Editing a nanobody against a Lolium small ubiquitin-related modifier

The target is the small ubiquitin-related modifier from Lolium, or possibly one domain of it.

Target sequence: MSGVTSGGGGGDGRMNVKVKGQDGEEVFFRVKGSTRLKKLMNAYCDHKSMRANSFVFLFDGHRINGEQTPGELEMEEGDTIAAMLPQTGG

Starting nanobody, numbered sequentially along the chain: QVQLVESGGGLVQPGGSLRLSCAASGFTFSDYTMNWYRQVPGQGLEWVTSIYPRGNEVYADSVKGRFTVSRDNPKSTVSLQMNSLKPEDTGVYYCMALKRGKTPIIHWGQGTQVTVSS

In silico complex, binder last:
Amino acid sequence: MSGVTSGGGGGDGRMNVKVKGQDGEEVFFRVKGSTRLKKLMNAYCDHKSMRANSFVFLFDGHRINGEQTPGELEMEEGDTIAAMLPQTGG
Amino acid sequence: QVQLVESGGGLVQPGGSLRLSCAASGFTFSDYTMNWYRQVPGQGLEWVTSIYPRGNEVYADSVKGRFTVSRDNPKSTVSLQMNSLKPEDTGVYYCMALKRGKTPIIHWGQGTQVTVSS
Repeated sequence: MSGVTSGGGGGDGRMNVKVKGQDGEEVFFRVKGSTRLKKLMNAYCDHKSMRANSFVFLFDGHRINGEQTPGELEMEEGDTIAAMLPQTGG
Repeated sequence: QVQLVESGGGLVQPGGSLRLSCAASGFTFSDYTMNWYRQVPGQGLEWVTSIYPRGNEVYADSVKGRFTVSRDNPKSTVSLQMNSLKPEDTGVYYCMALKRGKTPIIHWGQGTQVTVSS
């Protein structure tokens, strides 16, 4: 039973998901598969001293939104979300 | 040789339905996230939907409830059922396969035209 932290009741397994900005900085967030991604997105904006919704977040090459969860996107330990500033005029 | 071949496009009236298909070869299909994108006239490339290796589906808000993506791993196909079509859905629909990794592997199809017009 080595490596099991919760005997059958775990439902709260956490994973590290990193957000990589255009500046190359990687910020790690520890989340559950059921965590709504808006929590991660808002925390990232706060970390960058930017207002909420300042970034477009991409996973697997497509835009994701705050109502989605890591479980719905089949995220795994160490997966990367890209954070991009919207293009002016675009 | 890697190939993604889309089919099933065509001309349909508003409110109609189409089913697109994408046949894949040359890679281990079950390892890939399968995606549909569309090029709408006068706009950039727009993400429509993805289906992940274990079968979870995600949709753009503009198509949720109307479109259904599915995959058949033994046949190496992904399909897009498009119901309640609107003129705004007109565009070239592309199948895209993505394998996650340190350097993601991406394959694109050549596209199939969908035209929704009264």

All structures and binding changes here come from computer predictions of each variant, not from measurements.

Step 1. After P53→H in the binder's CDR2, how well is the nanobody predicted to bind? Result: Probably far less well than the starting design, which remains the current lead. P53 only grazes target E74, yet with histidine the complex cannot be modelled reliably. Proline restricts the backbone, so it may matter by shaping the loop for its neighbours.

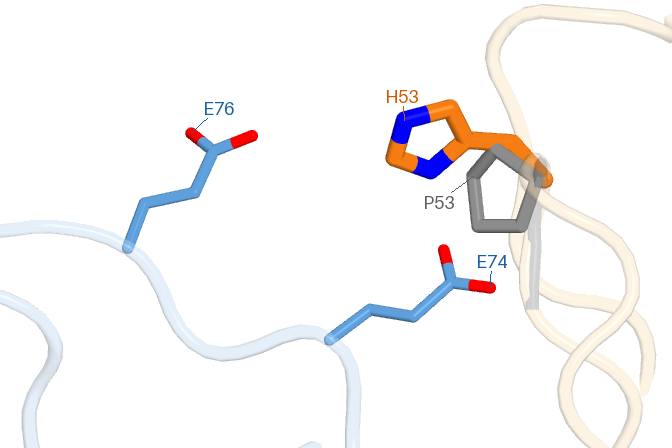
Binder P53→H, overlaid on the earlier pose near target E74 and E76, with the old side chain gray, the new one orange and target residues blue. Here and below, any dashes link polar atoms that lie close in one sampled model; the text goes by what most predictions agree on, which may be fewer bonds.

Step 2. Are S50→E and G55→Q in CDR2, with L98→I in CDR3, likely to strengthen binding? Result: No, they probably weaken it greatly. In the lead, binder S50 brushes target H62, the G55 backbone hydrogen-bonds to target E74, and L98 rests against target D60. The variant has no dependable pose. Larger residues may crowd positions 50 and 55, but no edit can be blamed individually.

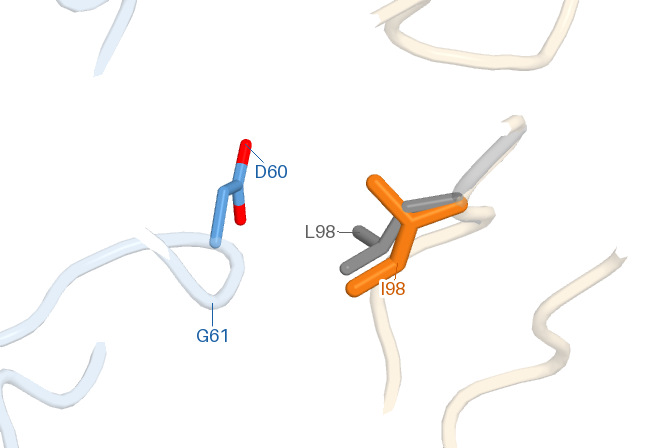
Binder L98→I, overlaid on the earlier pose near target D60 and G61.

Step 3. How would predicted binding shift if the binder took on R54→K in CDR2? Result: It would probably hardly shift, so the lead stays. Lysine keeps arginine's backbone hydrogen bond and packing with target E74 but loses the salt bridge to target E76. That bridge appears dispensable.

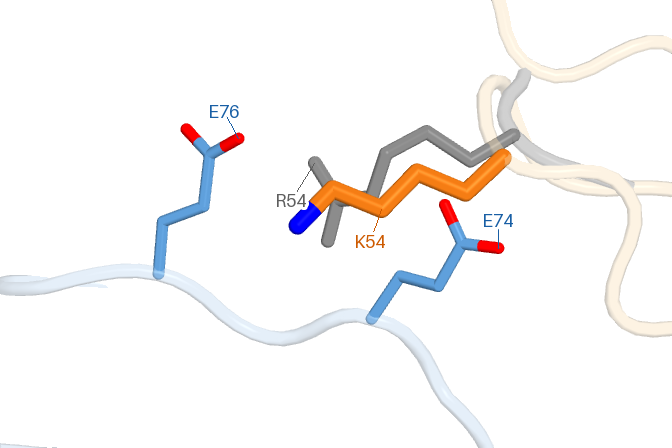
Binder R54→K beside target E74 and E76.

Step 4. After L98→E in CDR3, how well is the binder expected to bind? Result: Probably much less well. Leucine lies against target D60, whereas glutamate yields no credible pose. Placing a negative charge beside this aspartate plausibly causes repulsion.

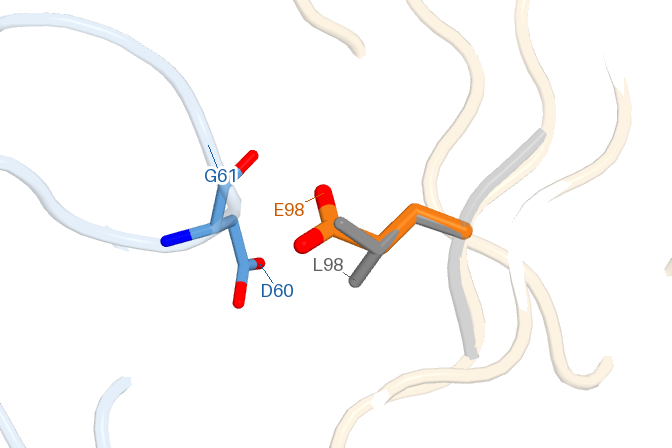
Binder L98→E, overlaid on the earlier pose near target D60 and G61.

Step 5. Is P53→N in CDR2 likely to strengthen binding? Result: No, it probably weakens it sharply. Proline's light touch on target E74 again gives way to an uncertain complex. Asparagine is smaller than histidine and fares similarly, which suggests that losing the proline matters more than gaining bulk.

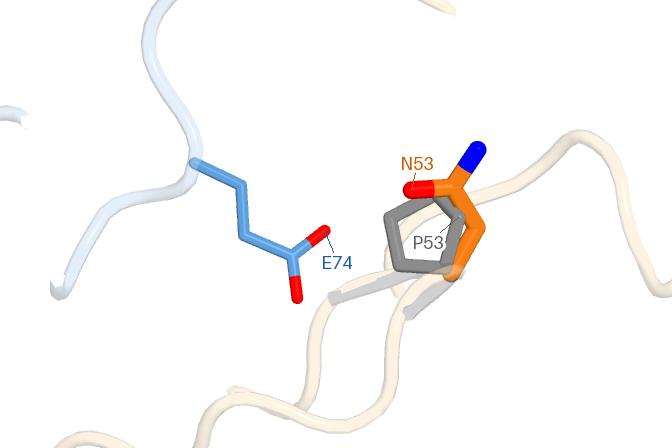
Binder P53→N, overlaid on the earlier pose near target E74.

Step 6. How would predicted binding shift with Y52→H in CDR2, plus L98→F and R100→Y in CDR3? Result: It would likely weaken greatly, with no reliable pose. Binder Y52 normally hydrogen-bonds to target H62 and lies against L73 and E74, while binder L98 meets target D60. Binder R100 forms salt bridges with target D60 and D79, packs against F59 and D60, and hydrogen-bonds to the L73 and E74 backbone. Tyrosine cannot supply its charge, a plausible cost, though the edits are not separated.

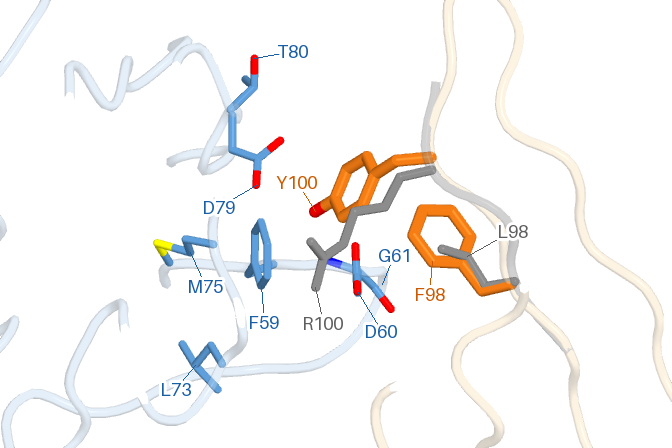
Binder R100→Y and L98→F, overlaid on the earlier pose near target F59, D60, G61 and D79.

Step 7. After Y52→W in CDR2, how well is the binder predicted to bind? Result: Probably far less well. Tyrosine fits among target H62, L73 and E74, but tryptophan leaves the binder without a clear placement. Its double ring may be too broad for this space.

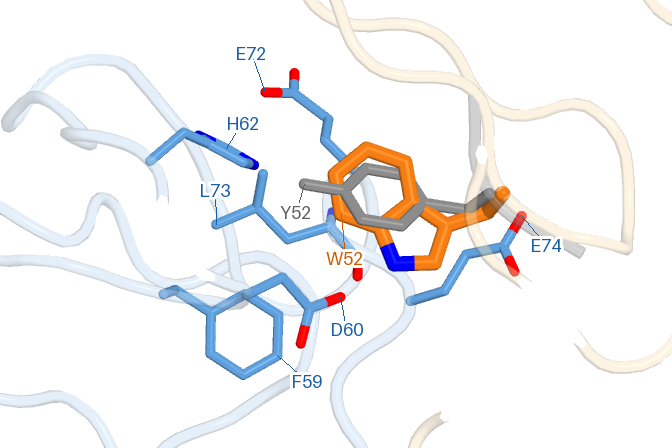
Binder Y52→W, overlaid on the earlier pose near target H62, L73 and E74.

Step 8. Are Y52→F and R54→K in CDR2, with L98→V in CDR3, likely to strengthen binding? Result: Yes, likely, and all three enter the current lead. Binder F52 gives up the hydrogen bond to target H62 but packs against D60, H62, L73 and E74. Binder K54 keeps its contacts with target E74, without the E76 bridge. Binder V98 still meets target D60, now joined by T33 of CDR1, while R100 loses its packing there and its bond to the target L73 backbone. R54→K was neutral alone, so the gain may come from the trimmed side chains at 52 or 98, though neither is isolated.

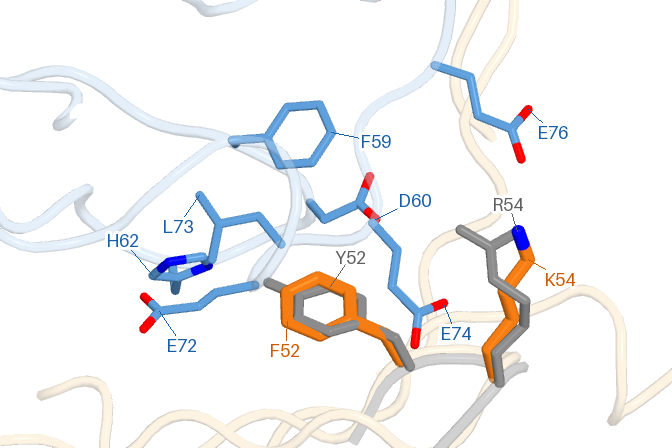
Binder Y52→F and R54→K near target D60, H62, L73, E74 and E76.

Step 9. How would predicted binding shift if CDR2 took on S50→Q, F52→L and G55→K? Result: It would likely weaken considerably, and no trustworthy pose emerges. The edits remove the binder ring lying against target D60, H62, L73 and E74, enlarge the serine beside target H62, and replace the glycine whose backbone bonds to target E74. Lost packing, crowding or a distorted turn could each be responsible.

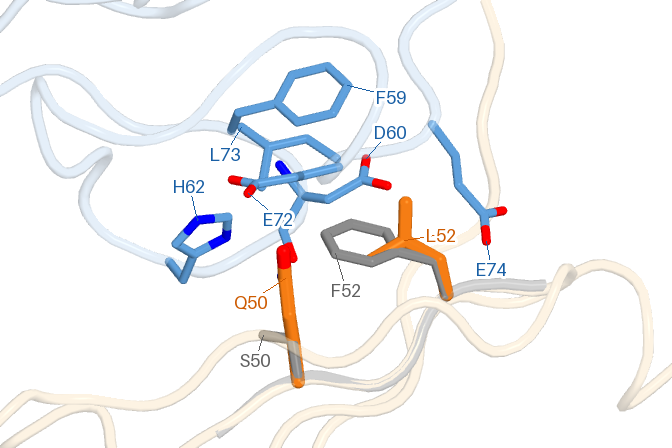
Binder F52→L and S50→Q, overlaid on the earlier pose near target D60, H62, L73 and E74.

Step 10. After N56→K in CDR2 and R100→Q in CDR3, how well is the binder expected to bind? Result: Probably much less well, with its placement uncertain. In the lead, binder N56 hydrogen-bonds to the backbone of target G71 and E72, at a short helix, and also contacts E74. Lysine probably cannot copy that compact amide's geometry. Glutamine, being neutral, cannot make R100's salt bridges to target D60 and D79. Either loss might suffice.

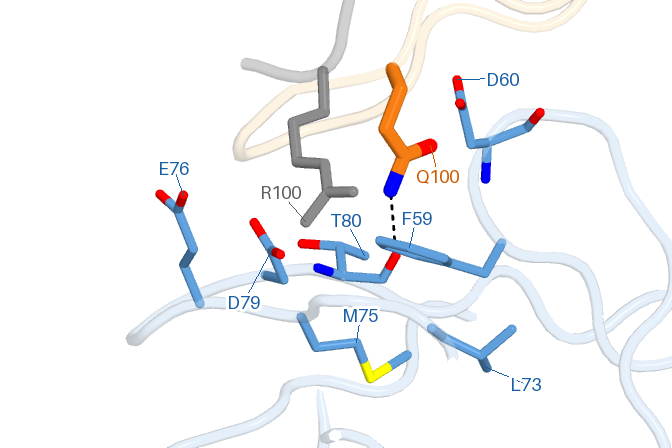
Binder R100→Q near target F59, D60, E76 and D79.

Step 11. Are F52→V and P53→Y in CDR2, with R100→K in CDR3, likely to strengthen binding? Result: No, they probably weaken it severely, leaving no convincing pose. Valine offers less surface to target H62 and L73, and lysine keeps the charge facing target D60 and D79 but has fewer hydrogen-bond donors. Since replacing binder P53 was already costly alone, this step cannot show whether lysine would serve at 100.

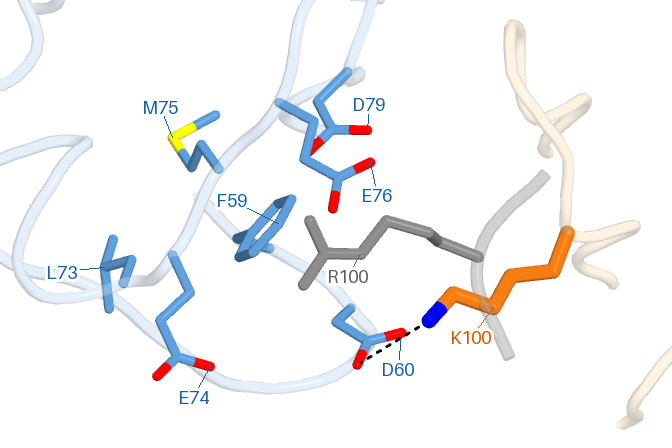
Binder R100→K near target F59, D60, E74 and D79.

Step 12. How would predicted binding shift with V58→I in CDR2? Result: It would probably strengthen, and the edit joins the current lead. Valine contacts target L73, while isoleucine reaches target H62 as well. The extra carbon seems to fill space between them while preserving the branched, nonpolar shape.

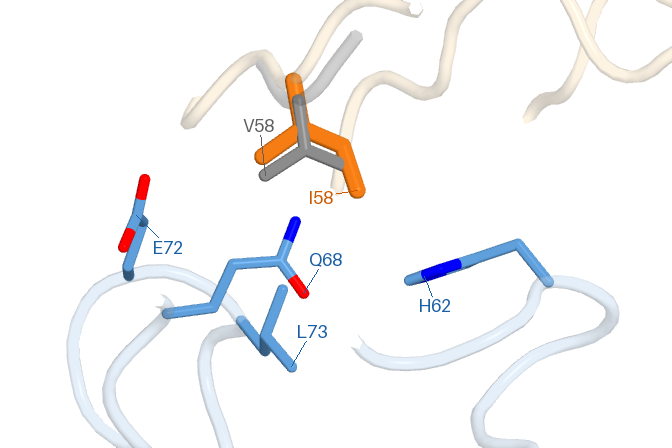
Binder V58→I near target H62, Q68, E72 and L73.

Step 13. After N35→S in CDR1, S50→R in CDR2 and R100→P in CDR3, how well is the binder predicted to bind? Result: Probably far less well, and the complex is poorly defined. Binder N35 and S50 only skim target H62, with N35 also near D60. Proline removes R100's salt bridges to target D60 and D79 and may bend CDR3. That is a reasonable suspect, but so is the bulky arginine at 50.

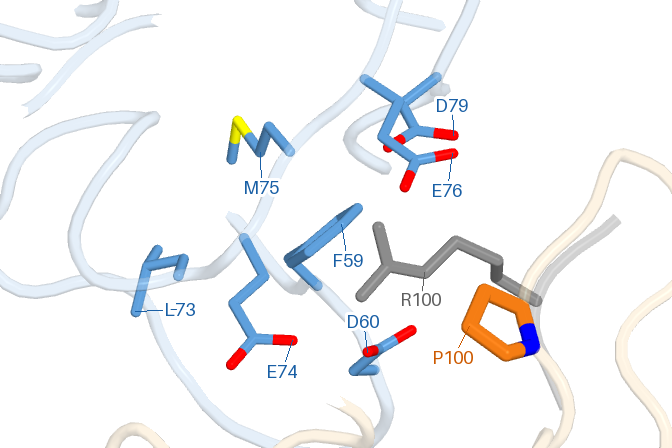
Binder R100→P, overlaid on the earlier pose near target F59, D60, E74 and D79.

Step 14. Are S50→D and I58→M in CDR2 likely to strengthen binding? Result: No, they probably weaken it greatly, with no dependable pose. Aspartate adds negative charge beside target H62 on a largely acidic surface, and flexible methionine replaces the isoleucine fitted against target H62 and L73. Every replacement of binder S50 so far has fared badly, though always alongside other edits.

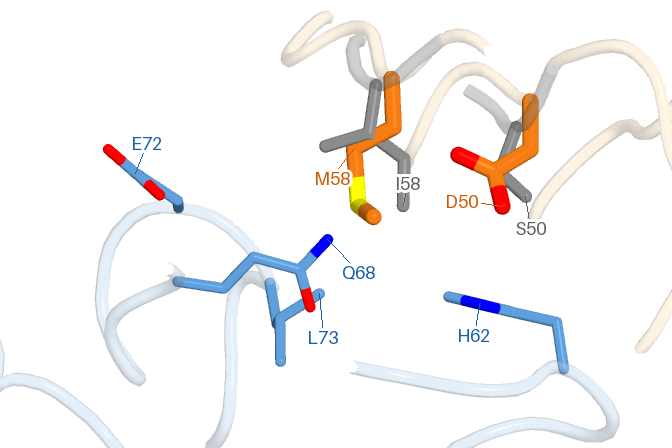
Binder I58→M and S50→D near target H62, Q68, E72 and L73.

Step 15. How would predicted binding shift if the binder took on R100→F in CDR3? Result: It would likely weaken sharply, with no credible pose. Phenylalanine could in principle pack against target F59 and D60 as arginine does, but it cannot form the salt bridges to D60 and D79 or the side-chain bond to the E74 backbone. This lone edit suggests that arginine's charged tip is central.

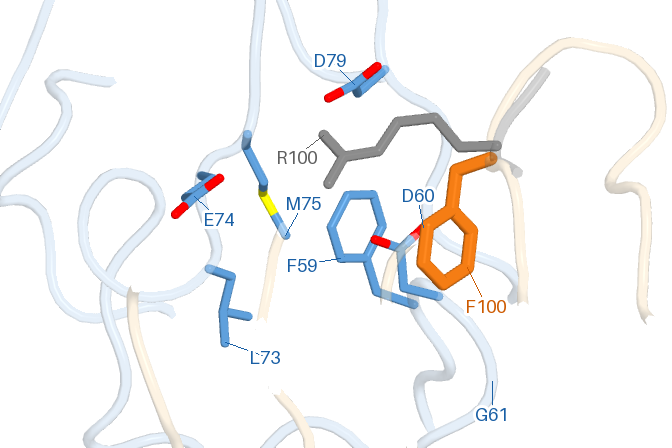
Binder R100→F, overlaid on the earlier pose near target F59, D60, E74 and D79.

Step 16. After I106→E in CDR3, how well is the binder expected to bind? Result: Probably better than before, and the current lead keeps the edit. Neither side chain makes lasting contact with the target, so any effect seems indirect, perhaps through the loop's shape. Binder N35 gains a hydrogen bond to the target D60 backbone, and binder F52 trades contact with target H62 for F59. Binder R100 now packs against target E76 instead of F59 and loses its D60 salt bridge.

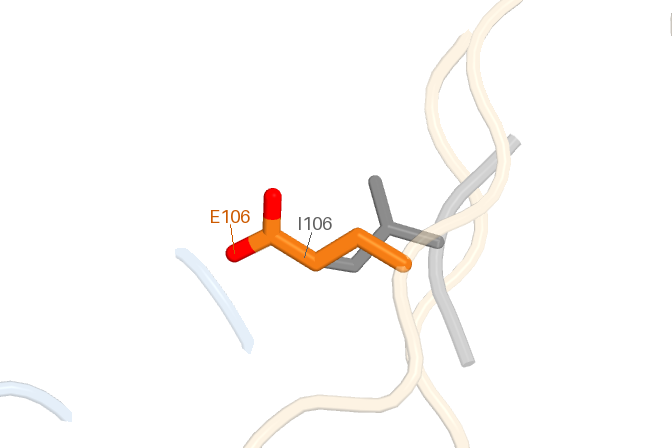
Binder I106→E, with no target residue close enough to draw.

Step 17. Is M96→N in CDR3 likely to strengthen binding? Result: No, it probably weakens it greatly. Methionine just reaches target G61, and asparagine has no steady contact. So faint a touch hardly explains the drop; the long nonpolar side chain may also support the base of CDR3.

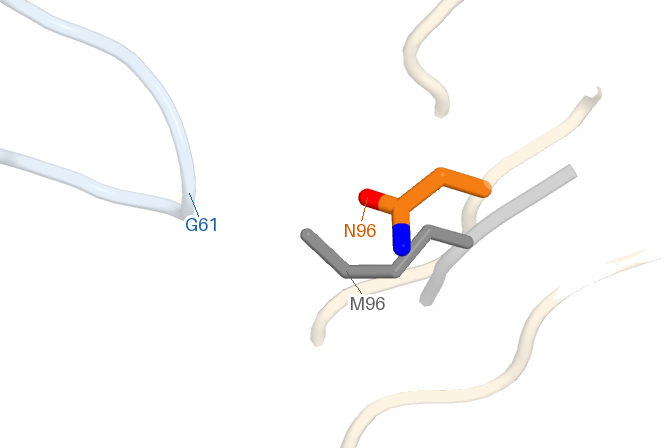
Binder M96→N near target G61.

Step 18. How would predicted binding shift with K99→R and K102→S in CDR3? Result: It would probably strengthen, and both enter the current lead. Both binder positions graze target D60 before and after, and S102 also brushes target T80. Binder F52 regains its packing against target H62. These modest changes do not clearly explain the gain or show which edit supplies it.

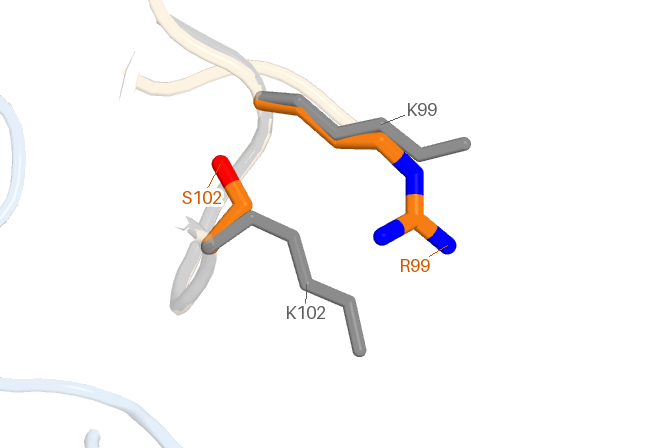
Binder K102→S and K99→R, with no target residue close enough to draw.

Step 19. After K54→H in CDR2, how well is the binder predicted to bind? Result: Probably about as well as before, so lysine stays. In the current lead, K54 does form a salt bridge with target E76. Histidine loses it but keeps the backbone hydrogen bond and packing with target E74. As in step 3, those contacts seem to matter more than the charge.

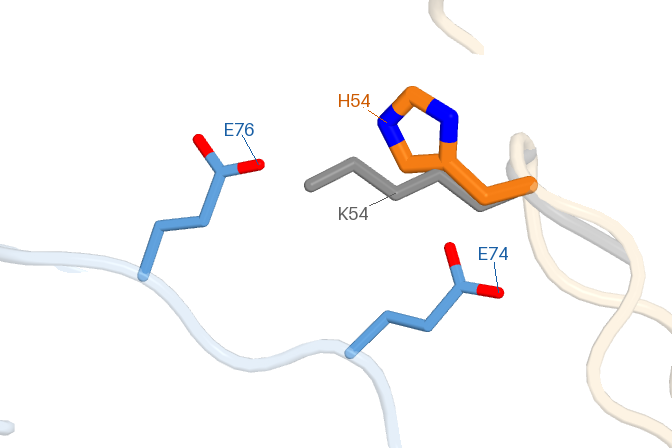
Binder K54→H beside target E74 and E76.

The best design overall is the lead from step 18, carrying Y52→F, R54→K, V58→I, L98→V, K99→R, K102→S and I106→E. It is predicted to bind far better than the starting nanobody, with a confidently modelled interface.

Final sequence: QVQLVESGGGLVQPGGSLRLSCAASGFTFSDYTMNWYRQVPGQGLEWVTSIFPKGNEIYADSVKGRFTVSRDNPKSTVSLQMNSLKPEDTGVYYCMAVRRGSTPIEHWGQGTQVTVSS

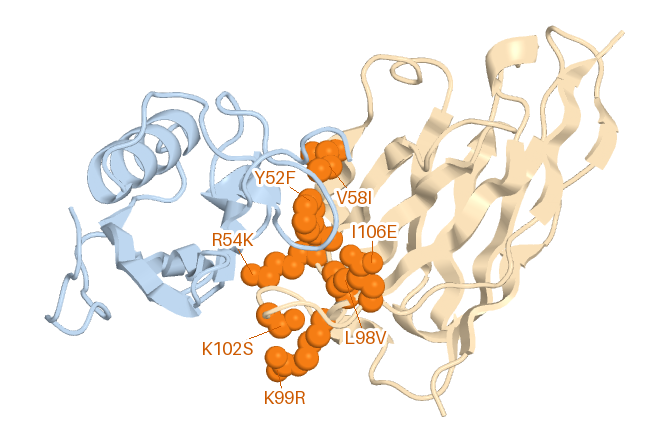
The whole final complex, with the target pale blue, the binder pale orange and side chains that differ from the start shown as orange spheres.

What does this target want from a binder? The predictions favor a close fit to its F59–H62 loop and its G71–D79 stretch. Target H62 and L73 suit nonpolar packing, from a single aromatic ring at binder 52 and isoleucine at 58, with framework W47 also against H62. The target's acidic E76 and D79 pair with arginine at binder 100 in the final model. Target E74 takes backbone hydrogen bonds from binder 54, 55 and 56, and the amide of N56 suits the target backbone at G71 and E72. Position 54 accepts arginine, lysine or histidine.

Around target D60 and G61, the models favor nonpolar V98 and M96 on the binder, with hydrogen bonds from its T33, N35, Y37 and the G101 backbone, which also bonds to target T80. Residues with little direct contact count too: keep binder P53 and E106, and the R99 and S102 pair.

The predictions argue against tryptophan at binder 52, glutamate at 98, asparagine at 96, and replacing P53 or R100. Enlarging S50 or G55 and replacing N56 also look risky, although that evidence comes only from combined edits.